The target was a DinB-like domain-containing protein from Chitinophaga, or possibly one domain of it. Its site was a largely helical surface, bordered by a loop and the C-terminal tail.

Target sequence: MEQIILPFSLDKRLRVQHLALGEIIEPVSQQQLQTEVRPGKWTAFENAAHLAAFHDVYKKRIERMLQENAPAFEPYVWQQDAIFANFKGMTKEALLDRYVDDRNALLALVDGISEEDLQRTGVHGVYGRFTIVQWLEMFVLHEAHHLFTIFQLIHVRPA

The starting design was a three-helix minibinder of 65 residues: MTAREKFFDYLAAQGWAVDDLSEEERREIYEAFQRLLRRIFASEEGEFSVEELDEYVLRYLAMMQ

A model of the two together, with the target as the first chain:
Amino acid sequence: MEQIILPFSLDKRLRVQHLALGEIIEPVSQQQLQTEVRPGKWTAFENAAHLAAFHDVYKKRIERMLQENAPAFEPYVWQQDAIFANFKGMTKEALLDRYVDDRNALLALVDGISEEDLQRTGVHGVYGRFTIVQWLEMFVLHEAHHLFTIFQLIHVRPA
Amino acid sequence: MTAREKFFDYLAAQGWAVDDLSEEERREIYEAFQRLLRRIFASEEGEFSVEELDEYVLRYLAMMQ
């Protein structure tokens, strides 16, 4: 079955899924969010900062797919992401504000994409060639994964 | 096995300490997870019944498998 418009469920998730972060972390202190729960794994706050920084990664990927023919994207390397490094130093309140603002900027970009341009593609180095619609599906899946990781780090402790 | 039982079995399999949680703690954690799932499955409009939220828990855990 061919996809020629943004699916209703994807569009809905893009607009509301990110609001879960504030709901999960608002009652939790900055100090708790920054506490290492599992050795060698990101804290809840680092996961949140990653999600916030990932908006820039995806906005740039979408912009290139609109401007170039099937661009190839390098794997994301969090150690090289200066935005992520900066966000890890923010307060919870500043990070949440930035997360929402950057989501709104991403949504404004996506809302401006014509039906024809939604079929434009980019190449993931591991998973292959995907349309902008499929890239956005991967975006919300990746976000849900990190939201659930944050939930676990807040609500349960290692055995 | 109920959706809640499967949820806590999943957490145990991930290495989380769930056996010492009181019934009240389990209920509170599970209800918080169901609220998260409302955002993840936001394609479904309106209020969710308890049975509908349990169904989404099962779907999400199957995706994580």

Every structure and binding outcome here was computed, and none was tested by experiment.

The first variant, W16F with E45D, seemed in the prediction to hurt binding badly. The binder's loop residue W16 had nestled among target V37, R38, Q152, L153 and V156 through P158, hydrogen bonding to Q152, while E45 formed a salt bridge with target K12. Both replacements were smaller and may have fallen short, but no reliable pose emerged to show it.

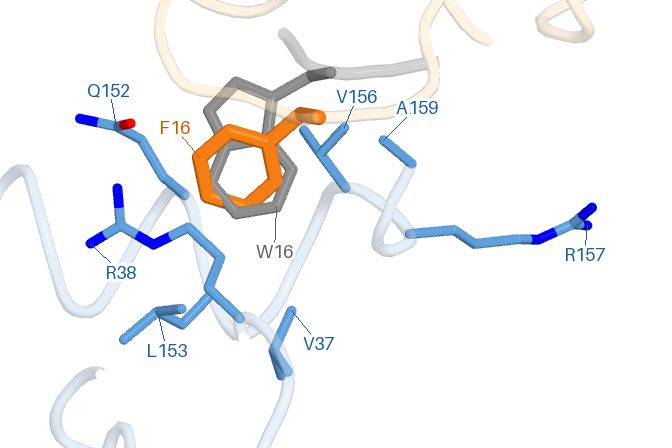
W16F near target R38, Q152 and V156, with the old side chain gray, the new one orange and target residues blue. Throughout, dashed lines are the polar contacts of just the one model drawn; some don't hold up in repeat predictions, and the text doesn't count them.

For F33W, L36F and E45L, the computed call was much weaker binding than the starting design, with no trustworthy placement. On the binder's second helix, F33 and L36 had both lain against target F148 and F151. Larger rings may have crowded this hydrophobic patch, and leucine at 45 could not form a salt bridge.

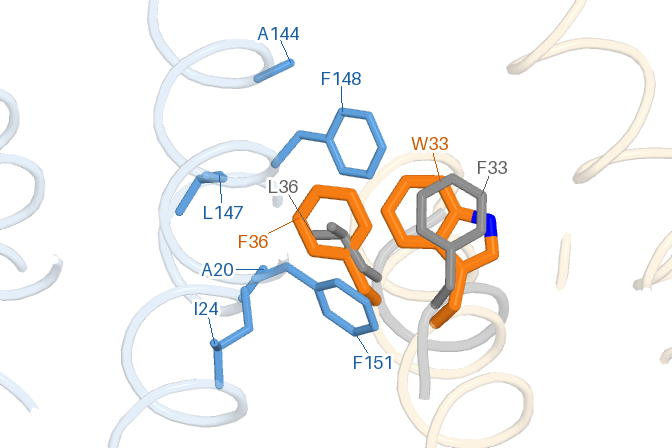
L36F and F33W near target L147, F148 and F151.

Following A17P and L36T, the binder was predicted to bind far more weakly, and its position became uncertain. The backbone of A17 had hydrogen bonded to that of target R157, and proline lacks an amide hydrogen to donate. Threonine also brought a hydroxyl to where leucine had met target L147, F148 and F151. Either could have been costly.

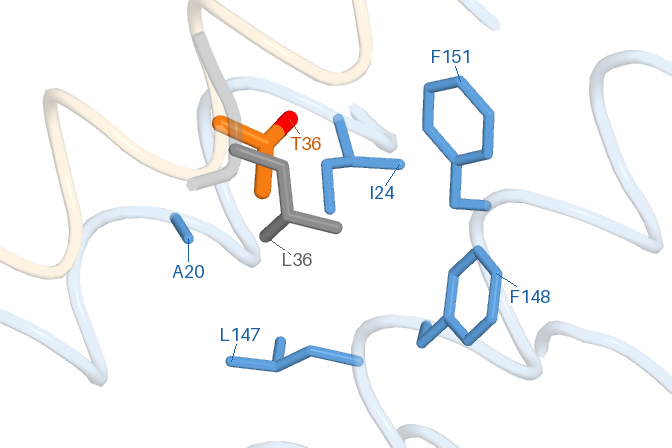
L36T overlaid on the earlier design's pose, near target L147, F148 and F151.

With I29H and M64L, predicted affinity fell steeply and no dependable complex formed. I29, on the second helix, had rested against target F151 and H155, whereas M64, on the third, only grazed H145 and F148. The polar histidine was the likelier culprit, though it was not tested alone.

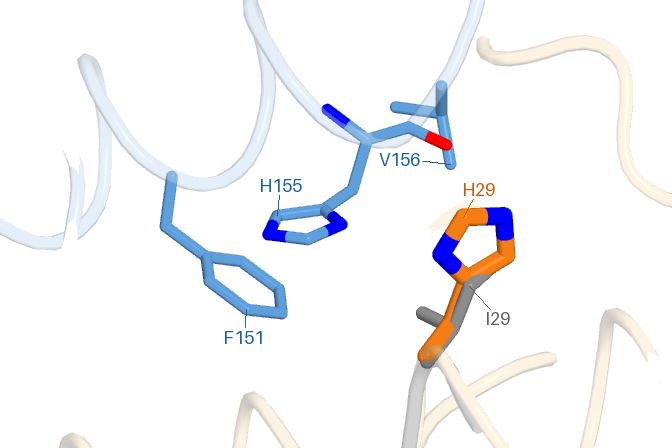
I29H near target F151, H155 and V156.

Y10A with R39Q was a large predicted setback, leaving the binding mode unresolved. Alanine removed a first-helix ring that had leaned on target F148. On the second helix, R39 had stretched across target L19 and A20 to pair with E23, which neutral glutamine could not do in the same way.

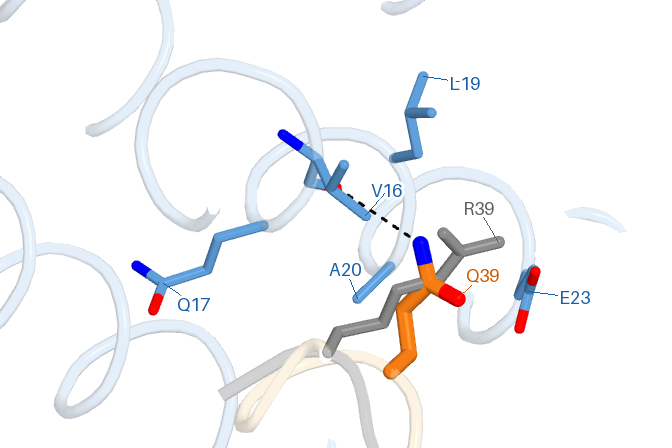
R39Q near target L19, A20 and E23.

Q14A with A42I was classed as reducing predicted affinity. Position 14 kept its backbone hydrogen bond to target R38, which needed no particular side chain. In the binder's loop, I42 pressed on target K12, which alanine had only brushed; nearby, E44 gained contact with target F8 and S43 lost S9. These exchanges did not clearly explain the decline.

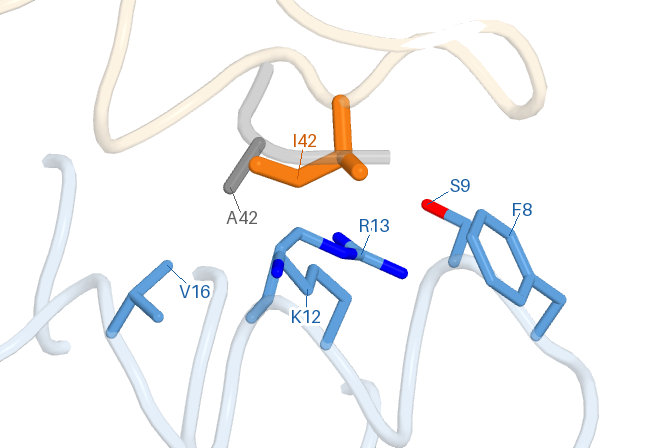
A42I near target K12, R13 and V16.

The combination W16Q, R39Y and Y60L appeared to damage modelled binding severely, and no credible pose remained. Glutamine could not match the broad surface W16 offered the target's tail, tyrosine lacked the charge that had paired R39 with target E23, and leucine replaced a third-helix ring that had touched target F148.

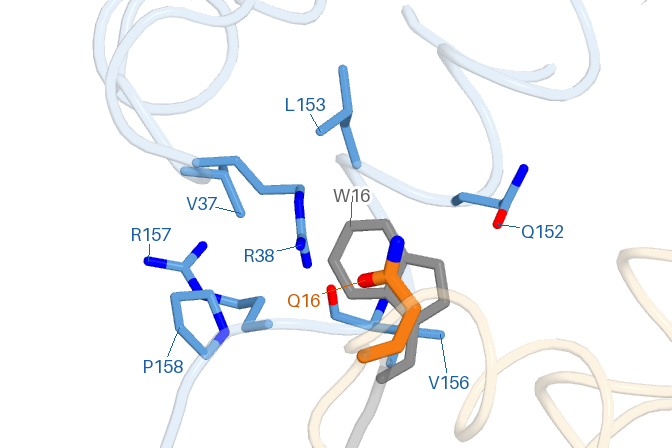
W16Q near target R38, Q152 and V156.

The prediction for W16F, I40V and A42G was greatly weakened binding, without a settled position on the target. All three trimmed side chains: the tryptophan beside the target's tail, the isoleucine against target A144, and the alanine near target K12 and V16. Poorer packing and a floppier loop were plausible causes.

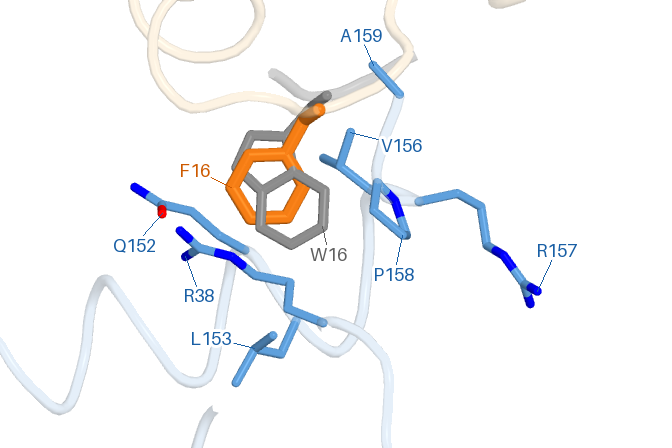
W16F near target Q152, V156 and R157.

After W16Y, A17S and E45D, expected binding was much weaker, and the binder could not be placed reliably. Tyrosine kept an aromatic ring at 16 but lacked the indole's shape. Serine added polarity beside target A159, and aspartate shortened the reach toward target K12. Their effects could not be separated.

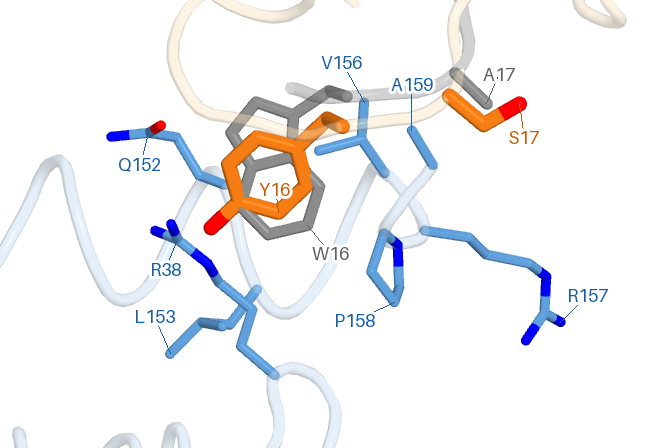
W16Y and A17S near target Q152, R157 and A159.

Next came I29H, A32W and E45W, which sharply lowered computed affinity and gave no convincing complex. I29 and A32 had both touched target F151, so a polar ring and a very bulky one may have spoiled that fit. Tryptophan at 45 also gave up the pairing with target K12.

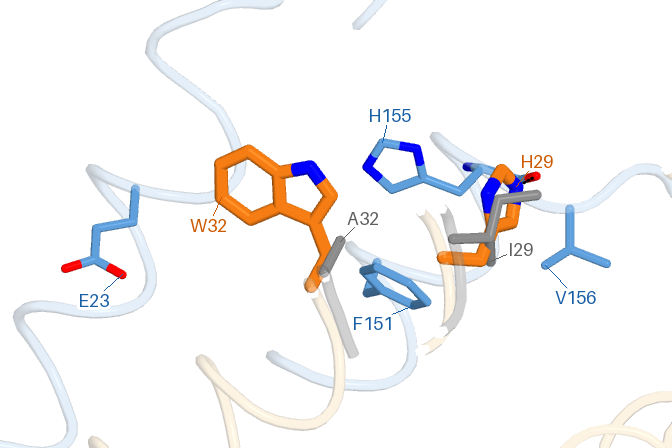
I29H and A32W near target F151 and H155.

F7L, E45K and Y60E together were a large predicted improvement and became the best design so far. On the first helix, L7 still met target F148. K45 had no stable target contact, and E60 left F148 to skim L141. Meanwhile binder A42 settled against target K12 and R13, and S43 lost S9. The contacts did not readily explain the gain, but the salt bridge to K12 was evidently dispensable, so its loss was a doubtful explanation for earlier declines.

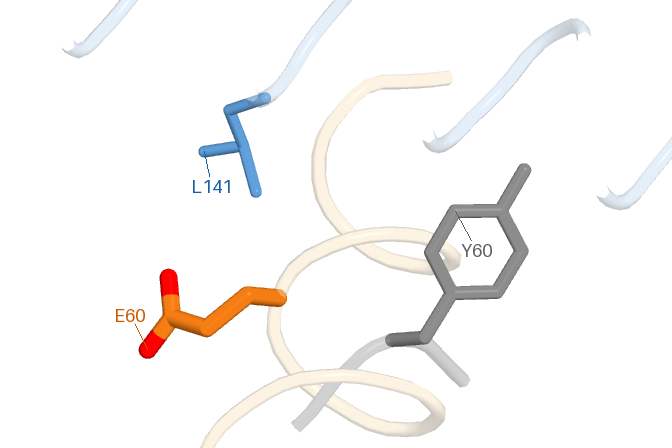
Y60E near target L141, with the old binder overlaid on the new pose.

On this new background, W16F with A17S seemed to hurt predicted binding. F16 still touched target R38, Q152, V156 and R157, but lost V37, L153, P158 and the hydrogen bond to Q152. S17 preserved alanine's contacts, and binder L11 picked up target V156. The smaller ring's incomplete fit was the most natural explanation.

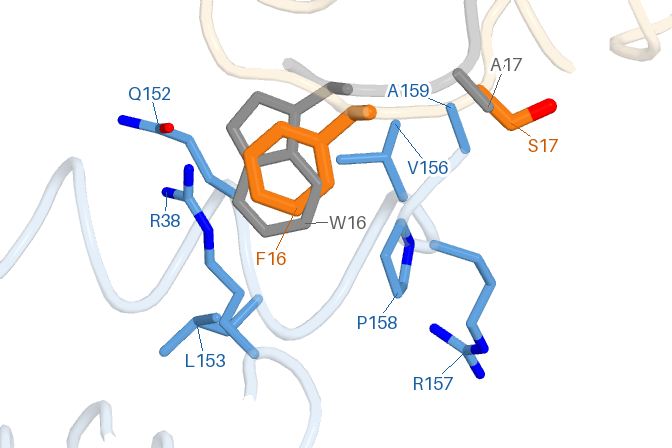
W16F and A17S near target Q152, V156 and R157.

For Q14E, Y56A and L61F, the modelled verdict was weaker binding than the best design so far. E14 retained the backbone bond to target R38, while A56 lost a faint contact with R13. On the third helix, L61 had lain against target A144, H145 and F148, with a backbone hydrogen bond to H145. F61 met only H142 and H145, suggesting that the ring fitted less well.

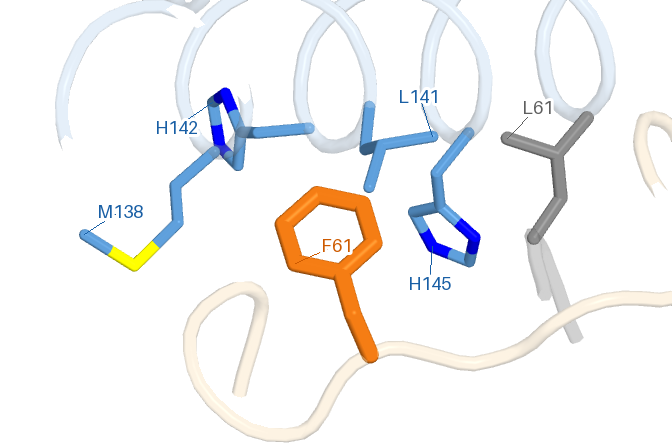
L61F near target H142 and H145, with the old binder overlaid on the new pose.

Following A17R, I29M and F41M, the binder was expected to bind more weakly. R17 kept its backbone bond and added packing on target R157, M29 reached V156 as well as F151 and H155, and M41 stayed marginal near R13. Binder L53 replaced L7 against target F148. The contacts gave no clear cause, although placing arginine beside arginine may have been unfavorable.

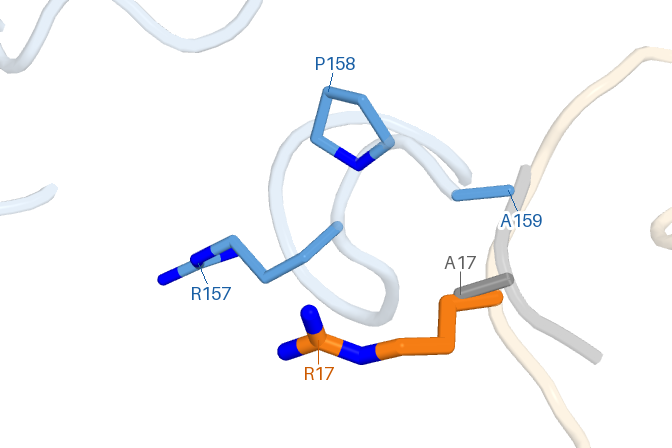
A17R near target R157, P158 and A159.

With G15V and W16D, predicted affinity dropped far below the best design so far, and no firm pose was found. G15 had made a backbone hydrogen bond with target A159, perhaps using a loop conformation that branched valine resists. Aspartate put a small charged group where tryptophan had supplied extensive packing.

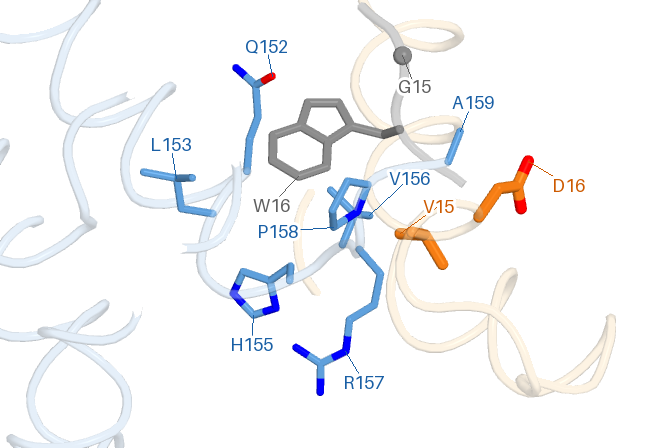
W16D and G15V overlaid on the earlier design's pose, near target Q152, V156 and A159.

Q14Y, R39L and L61K amounted to a major computed setback, with the placement left in doubt. Leucine could not maintain the salt bridge from R39 to target E23, and lysine brought charge to where L61 had met target A144, H145 and F148. Tyrosine added bulk near the backbone bond to target R38. Any of these might have contributed.

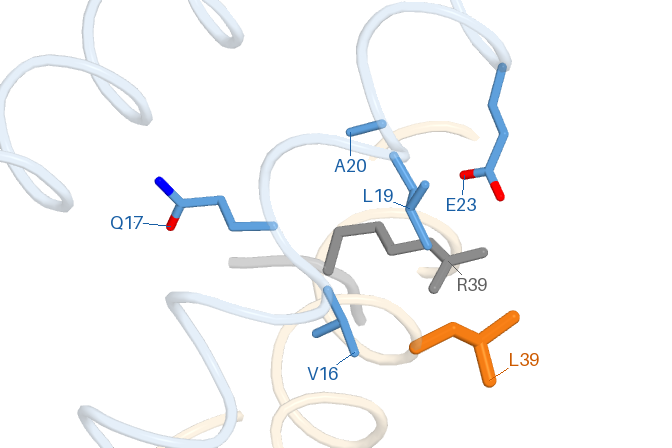
R39L overlaid on the earlier design's pose, near target L19, A20 and E23.

L7Q with F33K was classed as strongly reducing predicted affinity, and yielded no dependable pose. Both original side chains had covered target F148, with F33 also covering F151. Glutamine and lysine are costly to shield from water, so they probably suited these aromatic rings poorly.

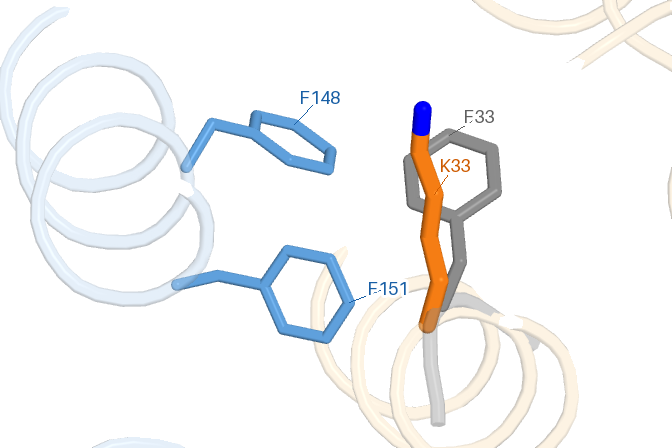
F33K near target F148 and F151.

L7F with L53F seemed to help modelled binding, and this became the best design so far. The restored F7 reached target F151 as well as F148. On the third helix, F53 packed against target A144 and F148, where leucine had made no lasting contact. Binder A42 gained target V16 and Y56 gained L141, while W16 lost its hydrogen bond to Q152 and L36 lost L147. Fuller coverage of the aromatic patch probably outweighed those losses, though neither substitution could be credited alone.

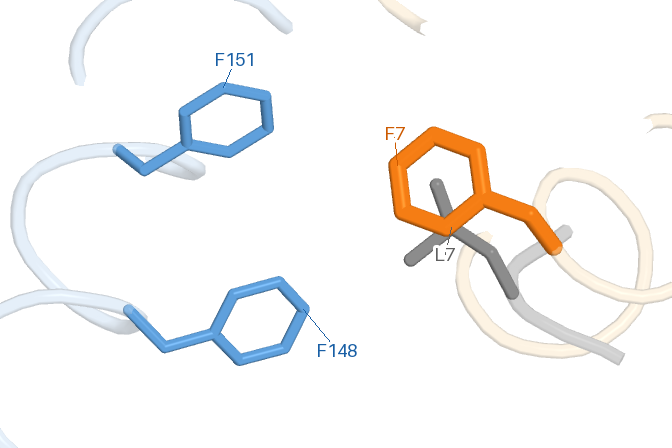
L7F near target F148 and F151.

For Y10F, W16F and Q65F, the predicted call was weaker binding than the best design so far. F10 stayed on target F148, and F65 lost a slight contact with Y127 at the binder's end. F16 again missed target V37, L153 and P158. Since the hydrogen bond to Q152 was already gone, this suggested that tryptophan's value lay largely in its size.

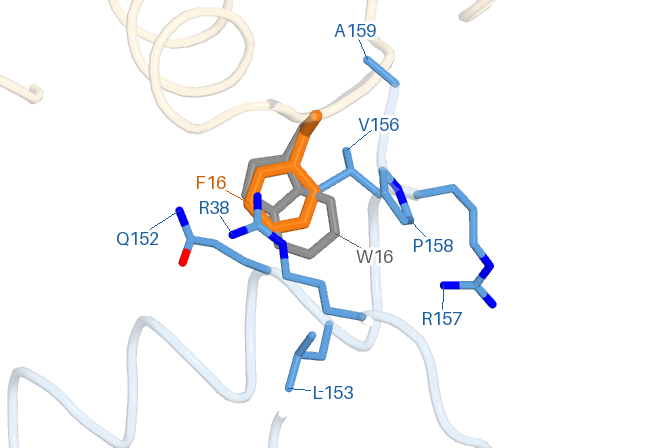
W16F near target R38, Q152 and V156.

The best design overall came from the L7F and L53F variant and differed from the start by E45K, L53F and Y60E. Its predicted interface was confident and far better than the starting one.

Final sequence: MTAREKFFDYLAAQGWAVDDLSEEERREIYEAFQRLLRRIFASEKGEFSVEEFDEYVLRELAMMQ

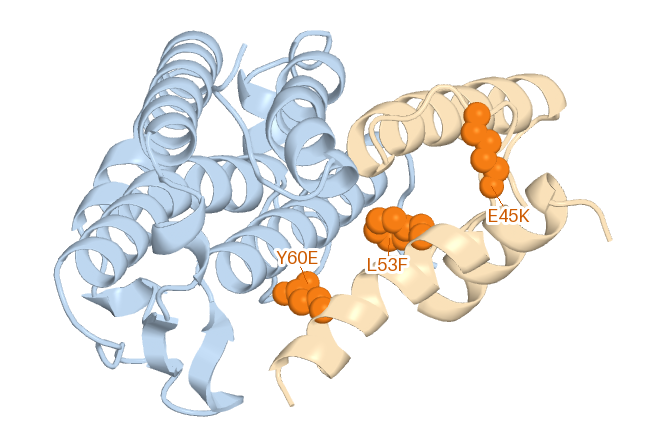
The whole final complex, with the target pale blue, the binder pale orange and side chains that differ from the start as orange spheres.

For this target, the predictions favored a close-fitting hydrophobic surface over F148 and F151, built from aromatic binder residues at 7, 10, 33 and 53 and aliphatic ones at 29, 32 and 36. They favored tryptophan at 16, between the target's R38 loop and its tail, flanked by G15 and A17 making backbone hydrogen bonds to target A159 and R157. Arginine at 39 complemented target E23, and a small A42 sat against target K12, R13 and V16. On the binder's third helix, Y56 and E60 rested on target L141 and hydrogen bonded to R13 and the backbone of H142, respectively.

The predictions argued against shrinking W16, removing the charge at 39, stiffening the loop at 15 or 17, putting polar groups against the aromatic patch, and enlarging 32, 33 or 36. An acid at 45 was unnecessary. Because every variant combined substitutions, these preferences remain inferences, best supported where a pattern recurred, as it did at W16.